# Nanobody mutations against Toxocara canis glutaredoxin-1

The target is glutaredoxin-1 from Toxocara canis: MSGAKKFVDTLVANRKVVVFLKATCPYSAKARSAISSFALKKNAVEWIDLNGRSDAANIQDYLLKITGARTVPRVFIGGKFFGGGDDTVSAKENGLLADTLRSVGAI

The starting nanobody, numbered sequentially along its chain: QVQLVESGGGLVQPGGSLRLSCAASGFISEILLMGWYRQAPGKQRELVARFLNPGSTNYADSVKGRFTISGDNAKNTVYLQMNSLKPEDTAVYYCNAFIRRPRPGGGFDEYWGQGTQVTVSS

Backbone model:
Amino acid sequence: MSGAKKFVDTLVANRKVVVFLKATCPYSAKARSAISSFALKKNAVEWIDLNGRSDAANIQDYLLKITGARTVPRVFIGGKFFGGGDDTVSAKENGLLADTLRSVGAI
Amino acid sequence: QVQLVESGGGLVQPGGSLRLSCAASGFISEILLMGWYRQAPGKQRELVARFLNPGSTNYADSVKGRFTISGDNAKNTVYLQMNSLKPEDTAVYYCNAFIRRPRPGGGFDEYWGQGTQVTVSS
Repeated sequence: MSGAKKFVDTLVANRKVVVFLKATCPYSAKARSAISSFALKKNAVEWIDLNGRSDAANIQDYLLKITGARTVPRVFIGGKFFGGGDDTVSAKENGLLADTLRSVGAI
Repeated sequence: QVQLVESGGGLVQPGGSLRLSCAASGFISEILLMGWYRQAPGKQRELVARFLNPGSTNYADSVKGRFTISGDNAKNTVYLQMNSLKPEDTAVYYCNAFIRRPRPGGGFDEYWGQGTQVTVSS
């Protein structure tokens, strides 16, 4: 738990965009597609695939604590929780995603 | 239940000014974005301005330099200062907000106000 907390908090605080995902998850794929449809600056997005990580369950327990769900994807922009997969797709369609990405210099 | 209430509309001559206000009421967990849209008769609703924070605003090209959006986080309120008004600015102006959903799982819901009429006419 403390290792997962430190890992997640450090990453979220020091990156423009952080996405916790599982490559096998359709909702994760939709969120990745939505974010990747923009002209992202180099290294703007940190993609954390939980598949194959020995600490995946600890990370998801911490994500549950700070976002309210263990589910993936968990999308963070500008150090704040943004939303899940459906939220991210909806935000692309209505302009919220573009505005939020621009506000942190990710595009 | 969250409600958005617009105020400040009215009739004004070309070149005049108006200040619109939009207040969010009810249980407000976190406002992600507030903004203004407008709709003239027979036309589609269009973006006017969006406010995420003082350093992050977005304006339609047609209003840049004339309109300023600002927010007061303590009052859950956004303002639209409208200067150098033109007849083509005549429309119903709608407040829009994205507010964090309070239930587990995160995310947000979109809200719209009822609108306030702005008429620019000599």

All structures and effects on binding here are computed predictions, not measurements.

## Design 1

How does R100->K/G105->K/G107->R affect the nanobody's recognition of the target?

Result: Predicted recognition suffers greatly.

In the starting nanobody, our first working design, CDR3's R100 hydrogen-bonds to the backbone of target strand residues F81 and F82. The G105 backbone bonds to target R74, and G107 grazes target D87. The variant cannot be placed reliably. Lysine offers fewer hydrogen-bond donors than arginine, and replacing glycines restricts a loop, so either could contribute.

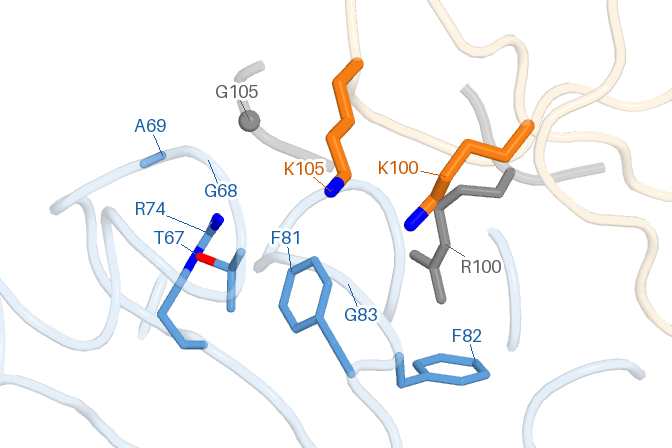
G105->K and R100->K are laid onto the earlier pose near target R74, F81 and F82, with old side chains gray, new ones orange and target residues blue. Here and below, any dashes link polar atoms that lie close in one sampled model; the discussion ignores those that don't recur across predictions.

## Design 2

Would F98->Y/P104->R/G105->A outcompete the working design for the target?

Result: No, it is predicted to lose.

In CDR3, F98 rests against target N94 and L96, P104 lies against target G68, and G105 bonds to target R74. No dependable pose emerges for the variant. Replacing the proline-glycine pair may reshape the loop, though no mutation is isolated.

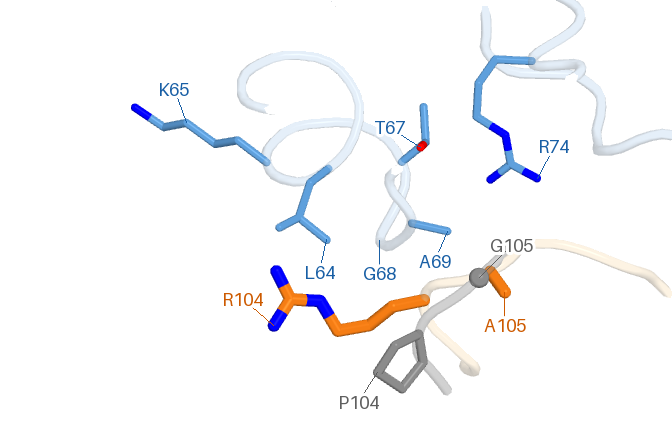
G105->A and P104->R are shown near target G68 and R74.

## Design 3

Does L33->D/R101->H/G107->A make a stronger or weaker binder?

Result: Much weaker, by prediction.

CDR1's L33 sits against target L96, while CDR3's R101 and G107 only brush target D87. The variant's placement is uncertain. One suspect is the aspartate, which would bring negative charge to a hydrophobic contact near target D99.

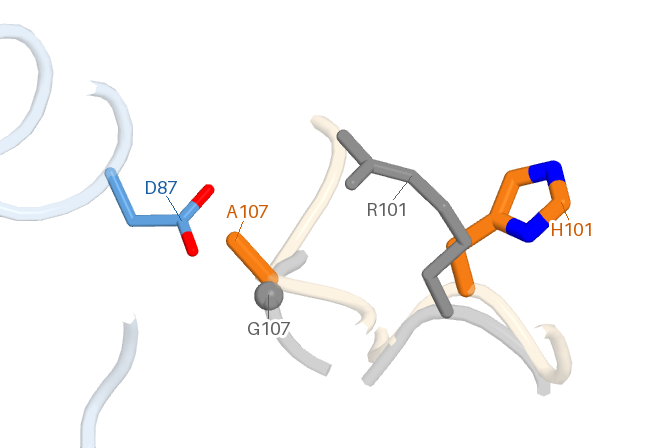
G107->A and R101->H are laid onto the earlier pose beside target D87.

## Design 4

True or false: G105->D and the working design bind about equally?

Result: False; the variant is predicted to bind worse.

Aspartate might seem a natural partner for target R74, but the backbone bond from G105 gives way to no trustworthy pose. In this arrangement, CDR3 may need glycine's small size or flexibility.

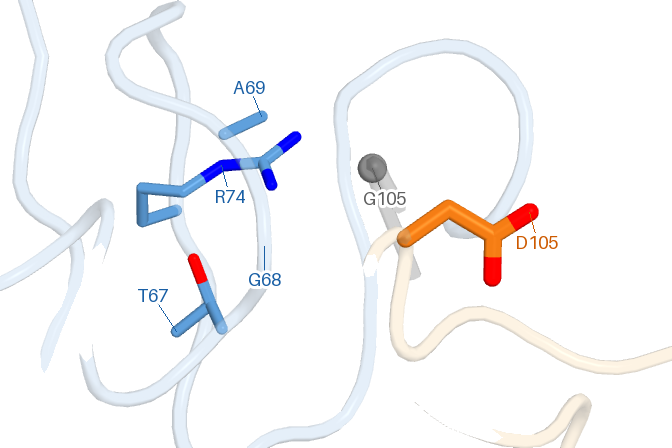
G105->D is shown near target T67, G68, A69 and R74.

## Design 5

What does L33->R do to recognition?

Result: Predicted recognition improves.

Like leucine, arginine at this CDR1 position lies against target L96, and it adds a salt bridge to D99 on the same helix. Its hydrocarbon stem probably preserves the packing while its charged tip reaches the acid. This becomes the working design.

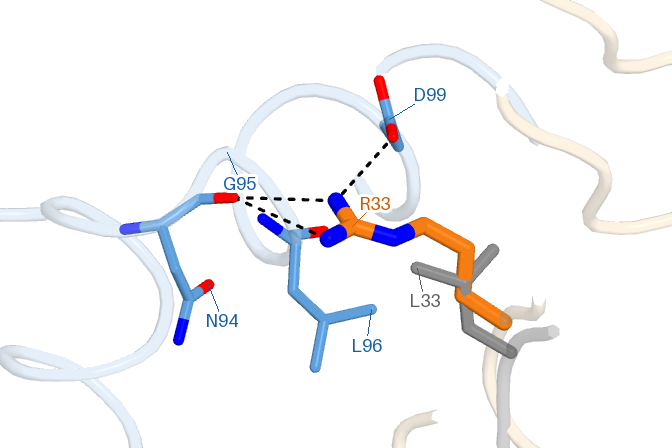
L33->R is shown with target L96 and D99.

## Design 6

Would R50->S outcompete the working design?

Result: Plausibly not; they are predicted to be evenly matched.

In CDR2, a salt bridge to target D99 becomes a serine hydrogen bond. Binder R33 gains packing against D99, while G105 loses a backbone bond to target T67. With R33 already pairing with D99, another arginine seems dispensable. The working design keeps R50.

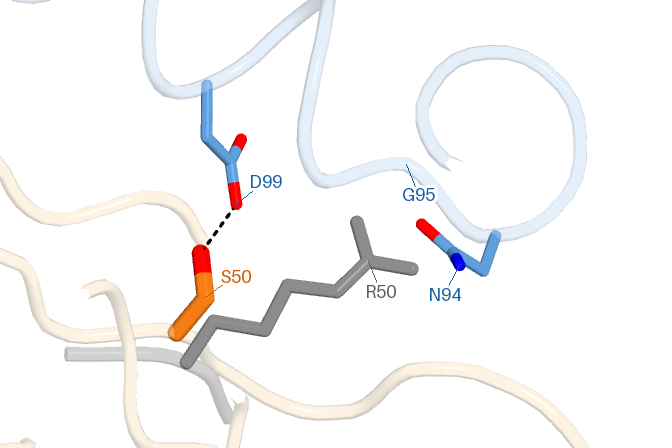
R50->S is shown near target N94, G95 and D99.

## Design 7

Would you call N58->E/G105->D a stronger or weaker binder?

Result: Much weaker, as modelled.

CDR2's N58 has no lasting contact, whereas E58 sits near the like charge of target D99. In CDR3, G105's backbone bonds to target T67, G68 and R74 fade to glancing contacts, although P104 gains a backbone bond to G68. Repulsion and lost hydrogen bonds could both matter.

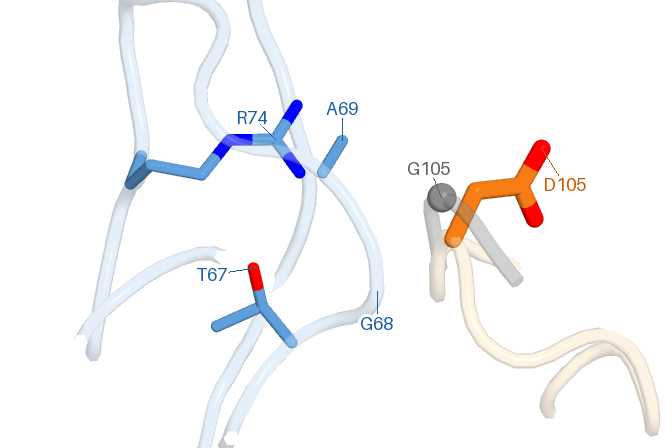
G105->D is shown beside target T67, G68 and R74.

## Design 8

True or false: E30->D/N58->E/G105->D binds about as well as the working design?

Result: False; predicted binding is far worse.

This repeats the previous pair and shortens CDR1's E30, which forms a salt bridge with target K80. Now the nanobody has no convincing placement. Aspartate may fall short of K80, but the other mutations already fare badly without it.

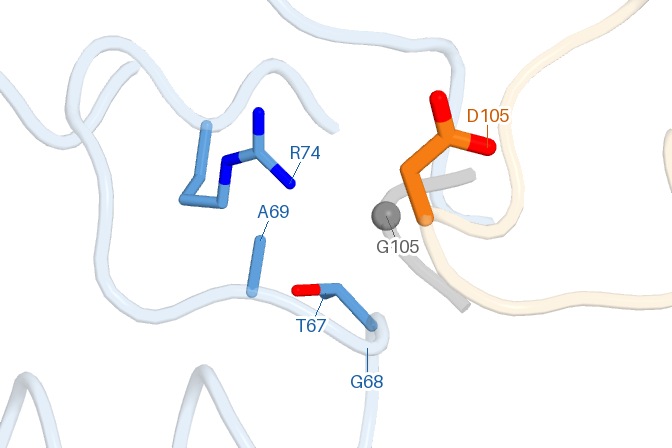
G105->D is shown with target T67, G68, A69 and R74.

## Design 9

How does R100->Q affect recognition?

Result: Predicted recognition suffers badly.

CDR3's arginine bonds to the backbone of both target F81 and F82. Glutamine retains only F81, and new packing of binder E30 against target K80 does not compensate. Arginine's reach and broad hydrogen-bonding tip probably suit this strand edge, which would also fit the lysine variant in Design 1.

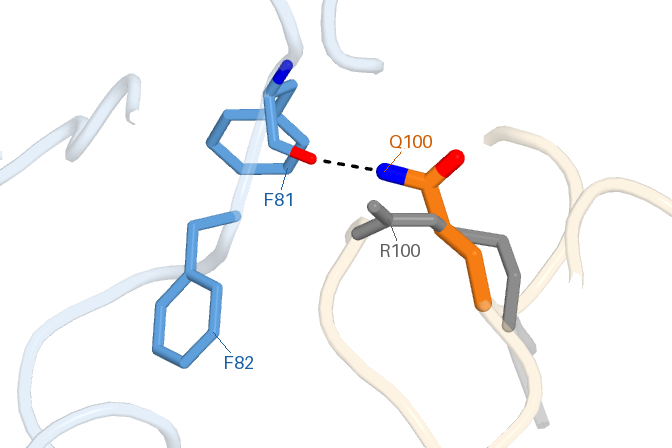
R100->Q is shown beside target F81 and F82.

## Design 10

Would L32->E/R33->V/F108->N outcompete the working design?

Result: No, it is predicted to lose heavily.

All the original side chains touch target L96. CDR1's R33 also pairs with target D99, and CDR3's F108 covers target F82, D87 and A91. The variant finds no reliable pose, plausibly because polar or shorter replacements strip the cover from a largely hydrophobic patch.

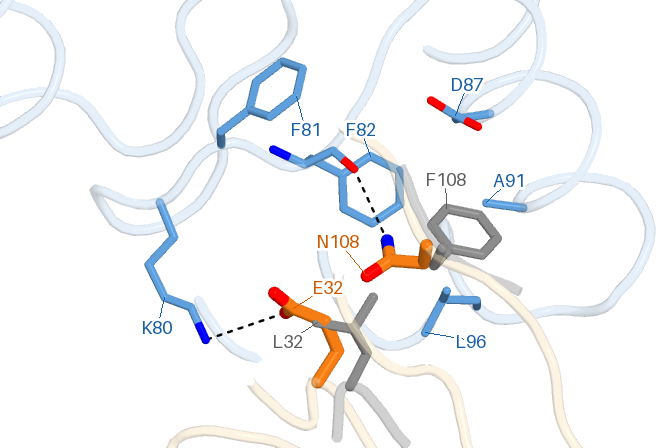
F108->N and L32->E are shown near target F82, A91 and L96.

## Design 11

Does R33->P/L52->Y give a stronger or weaker binder?

Result: Far weaker, by prediction.

CDR1's R33 engages target L96 and D99, and CDR2's L52 leans on D99. The variant's pose is unresolved. Proline cannot form the salt bridge and constrains the backbone, while tyrosine may crowd the helix; their effects cannot be separated.

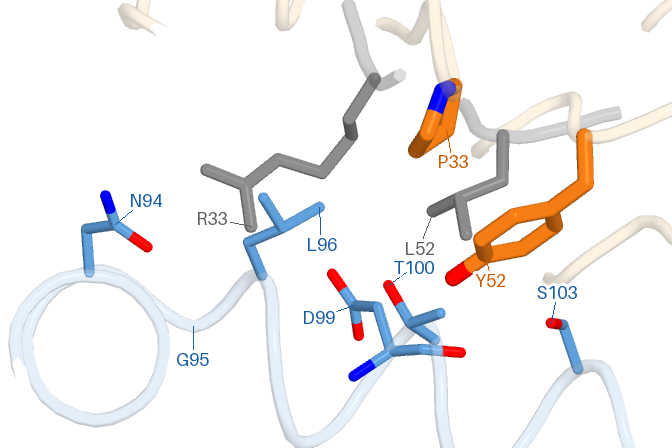
L52->Y and R33->P are shown near target L96, D99 and T100.

## Design 12

True or false: S29->T/R33->L/N58->E and the working design bind about equally?

Result: False; the variant is expected to bind far worse.

Neither S29 in CDR1 nor N58 in CDR2 holds a stable contact, but R33 pairs with target D99. No dependable pose remains. Removing that positive charge while adding an acid near D99 may be unfavorable in this arrangement.

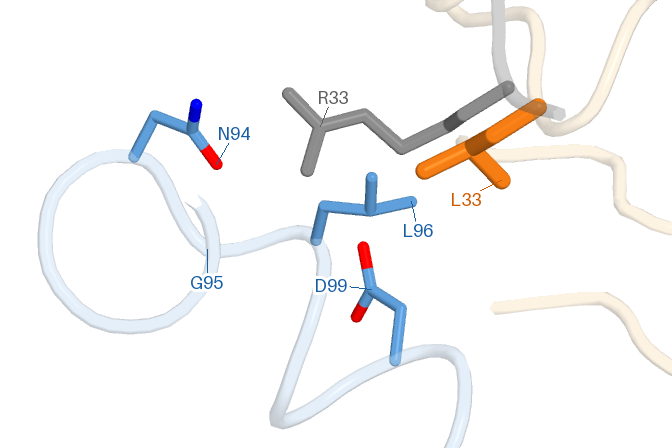
R33->L is shown near target L96 and D99.

## Design 13

What does L32->M/R33->L/R50->N do to recognition?

Result: Predicted recognition improves.

The pose shifts. Where CDR1's L32 touched target L96, M32 also reaches K80 and F82, and its backbone bonds to K80. L33 rests against target L96 and D99, while CDR2's N50 only skims D99, so both arginine salt bridges disappear.

Binder L52 moves from target D99 to I77 and T100, and I31 gains a backbone bond to target K80. The E30 salt bridge and P104 packing are lost. Broader hydrophobic contact may outweigh the lost charge pairs, though no mutation can be credited alone. This becomes the working design.

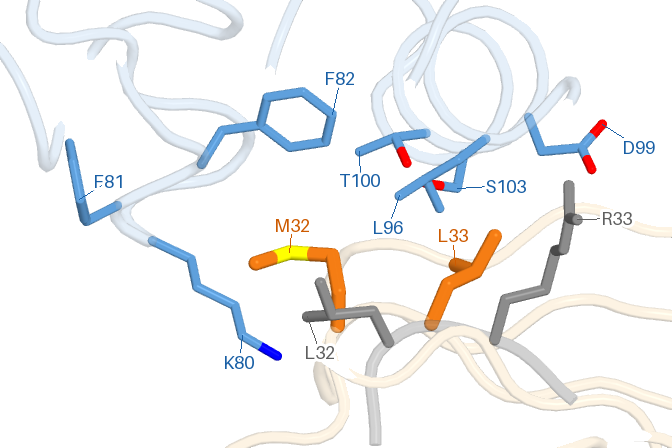
R33->L and L32->M are shown with target K80, F82, L96 and D99.

## Design 14

Would F98->Y outcompete the working design?

Result: Plausibly not; the predictions are about even.

The CDR3 ring stays against target N94 and L96, and tyrosine adds a hydrogen bond to N94's backbone. Framework Y37 gains a bond to target D99 and F108 settles against target D87 and A91, but M32 loses its bond to target K80. Either ring appears acceptable, and F98 stays.

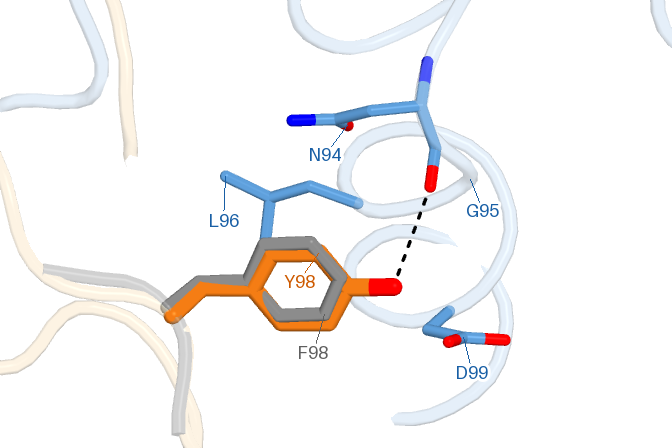
F98->Y is shown beside target N94 and L96.

## Design 15

Is L33->F a stronger or weaker binder?

Result: Much weaker, as modelled.

CDR1's leucine fits against target L96 and D99, whereas phenylalanine yields no credible pose. Hydrophobicity alone seems insufficient: a rigid ring may not fit where leucine, and earlier the flexible arginine, could.

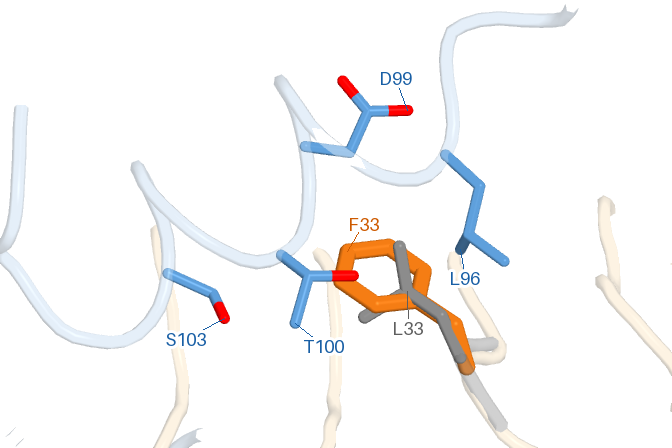
L33->F is shown near target L96, D99 and T100.

## Design 16

True or false: G55->D/N58->E/G105->D binds about as well as the working design?

Result: False; predicted binding is better.

In CDR2, position 55 has no persistent contact before or after. N58 already rests against target R102, and E58 adds a salt bridge there. In CDR3, G105 merely brushed target D86 and D87, whereas D105 pairs with target R74. The acids remain near like charges, target D99 and D87 respectively, and binder L52 leaves target I77.

Why does the pair from Design 7 fare differently now? The shifted pose probably puts positive partners within reach, although a role for D55 cannot be excluded. This becomes the working design.

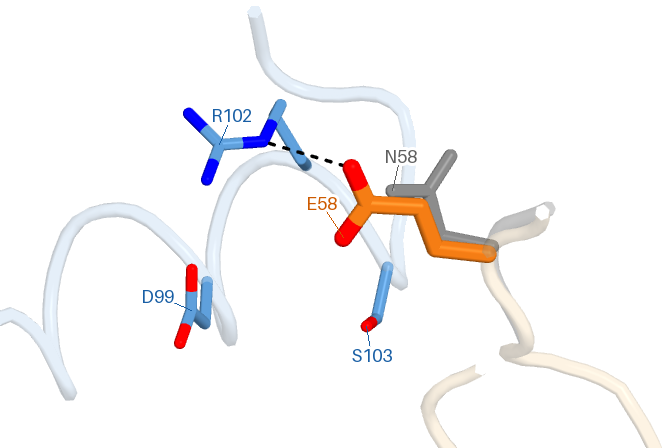
N58->E is shown with target D99, R102 and S103.

## Design 17

How does P102->A/E110->K affect recognition?

Result: Predicted recognition improves.

In CDR3, position 102 stays clear of the target, and K110 just grazes target N94, where E110 had no regular contact. Binder F98 gains packing on target G95, while I31 loses its bond to target K80. These contacts do not readily explain the gain. Both mutations join the working design.

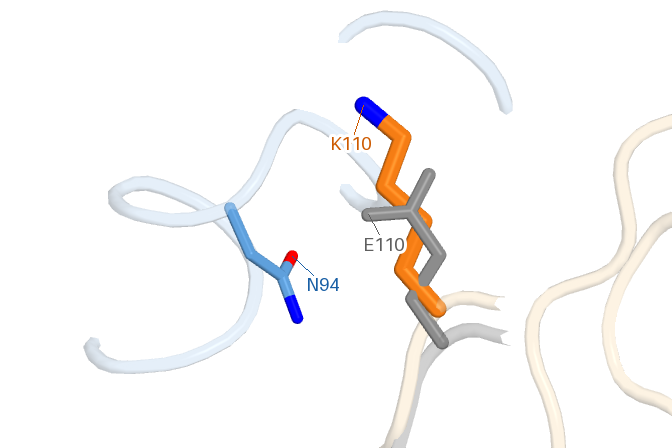
E110->K is shown beside target N94.

## Design 18

Would N50->A outcompete the working design?

Result: No, it is predicted to lose.

CDR2's N50 lightly touches target D99 and S103; alanine brushes only S103. Binder M32 and L52 gain contacts with target K80, but F108 loses its packing against target D87 and A91. A polar group near D99 may help seat the nanobody, consistent with serine being tolerated earlier. N50 stays.

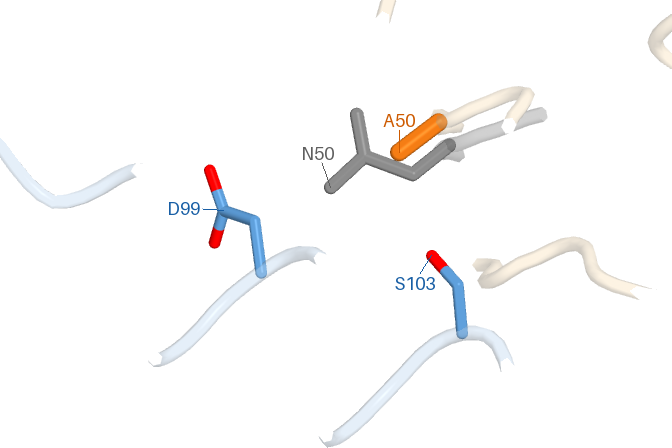
N50->A is shown near target D99 and S103.

## What the target wants

Design 17 is the best overall, with a confidently modelled interface and far better predicted binding than the start. It carries L32->M/R50->N/G55->D/N58->E/P102->A/G105->D/E110->K, with position 33 back to leucine.

Its sequence is: QVQLVESGGGLVQPGGSLRLSCAASGFISEIMLMGWYRQAPGKQRELVANFLNPDSTEYADSVKGRFTISGDNAKNTVYLQMNSLKPEDTAVYYCNAFIRRARPDGGFDKYWGQGTQVTVSS

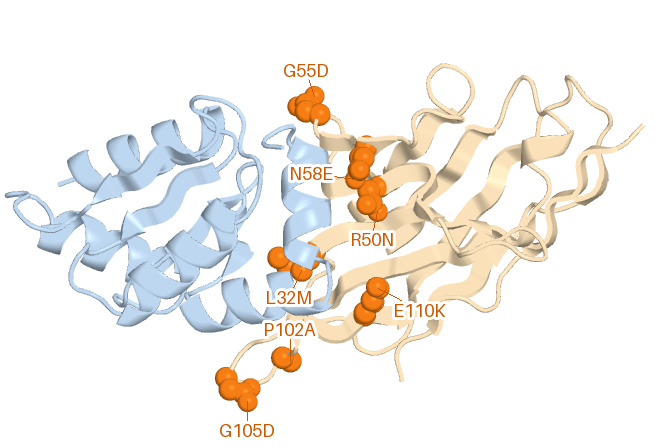
The final complex shows the target in pale blue, the binder in pale orange and side chains that differ from the start as orange spheres.

The predictions favor hydrophobic cover around target L96, supplied by binder M32, L33, F98 and F108, with M32 extending to target F82 and F108 to A91. Position 98 tolerates tyrosine. Position 33 suits leucine, or arginine in the earlier pose, but not phenylalanine.

Around that core, they favor arginine at binder 100, which bonds to the backbone of target F81 and F82 and, in the final complex, pairs with D87. Target D99 takes a hydrogen bond from binder Y37, with a polar residue preferred nearby at 50. CDR2 follows the target helix, with L52 against T100, S56 against V104, T57 bonding backbone to backbone with S103, and E58 pairing with R102.

The predictions argue against shortening R100, trimming N50 to alanine, or stripping the hydrophobic core. Acids at binder 58 and 105 are favored only as part of a group of mutations in the shifted pose. Even there, D105's salt bridge to target R74 is not among the final complex's main contacts, so each added charge needs judging in its own pose.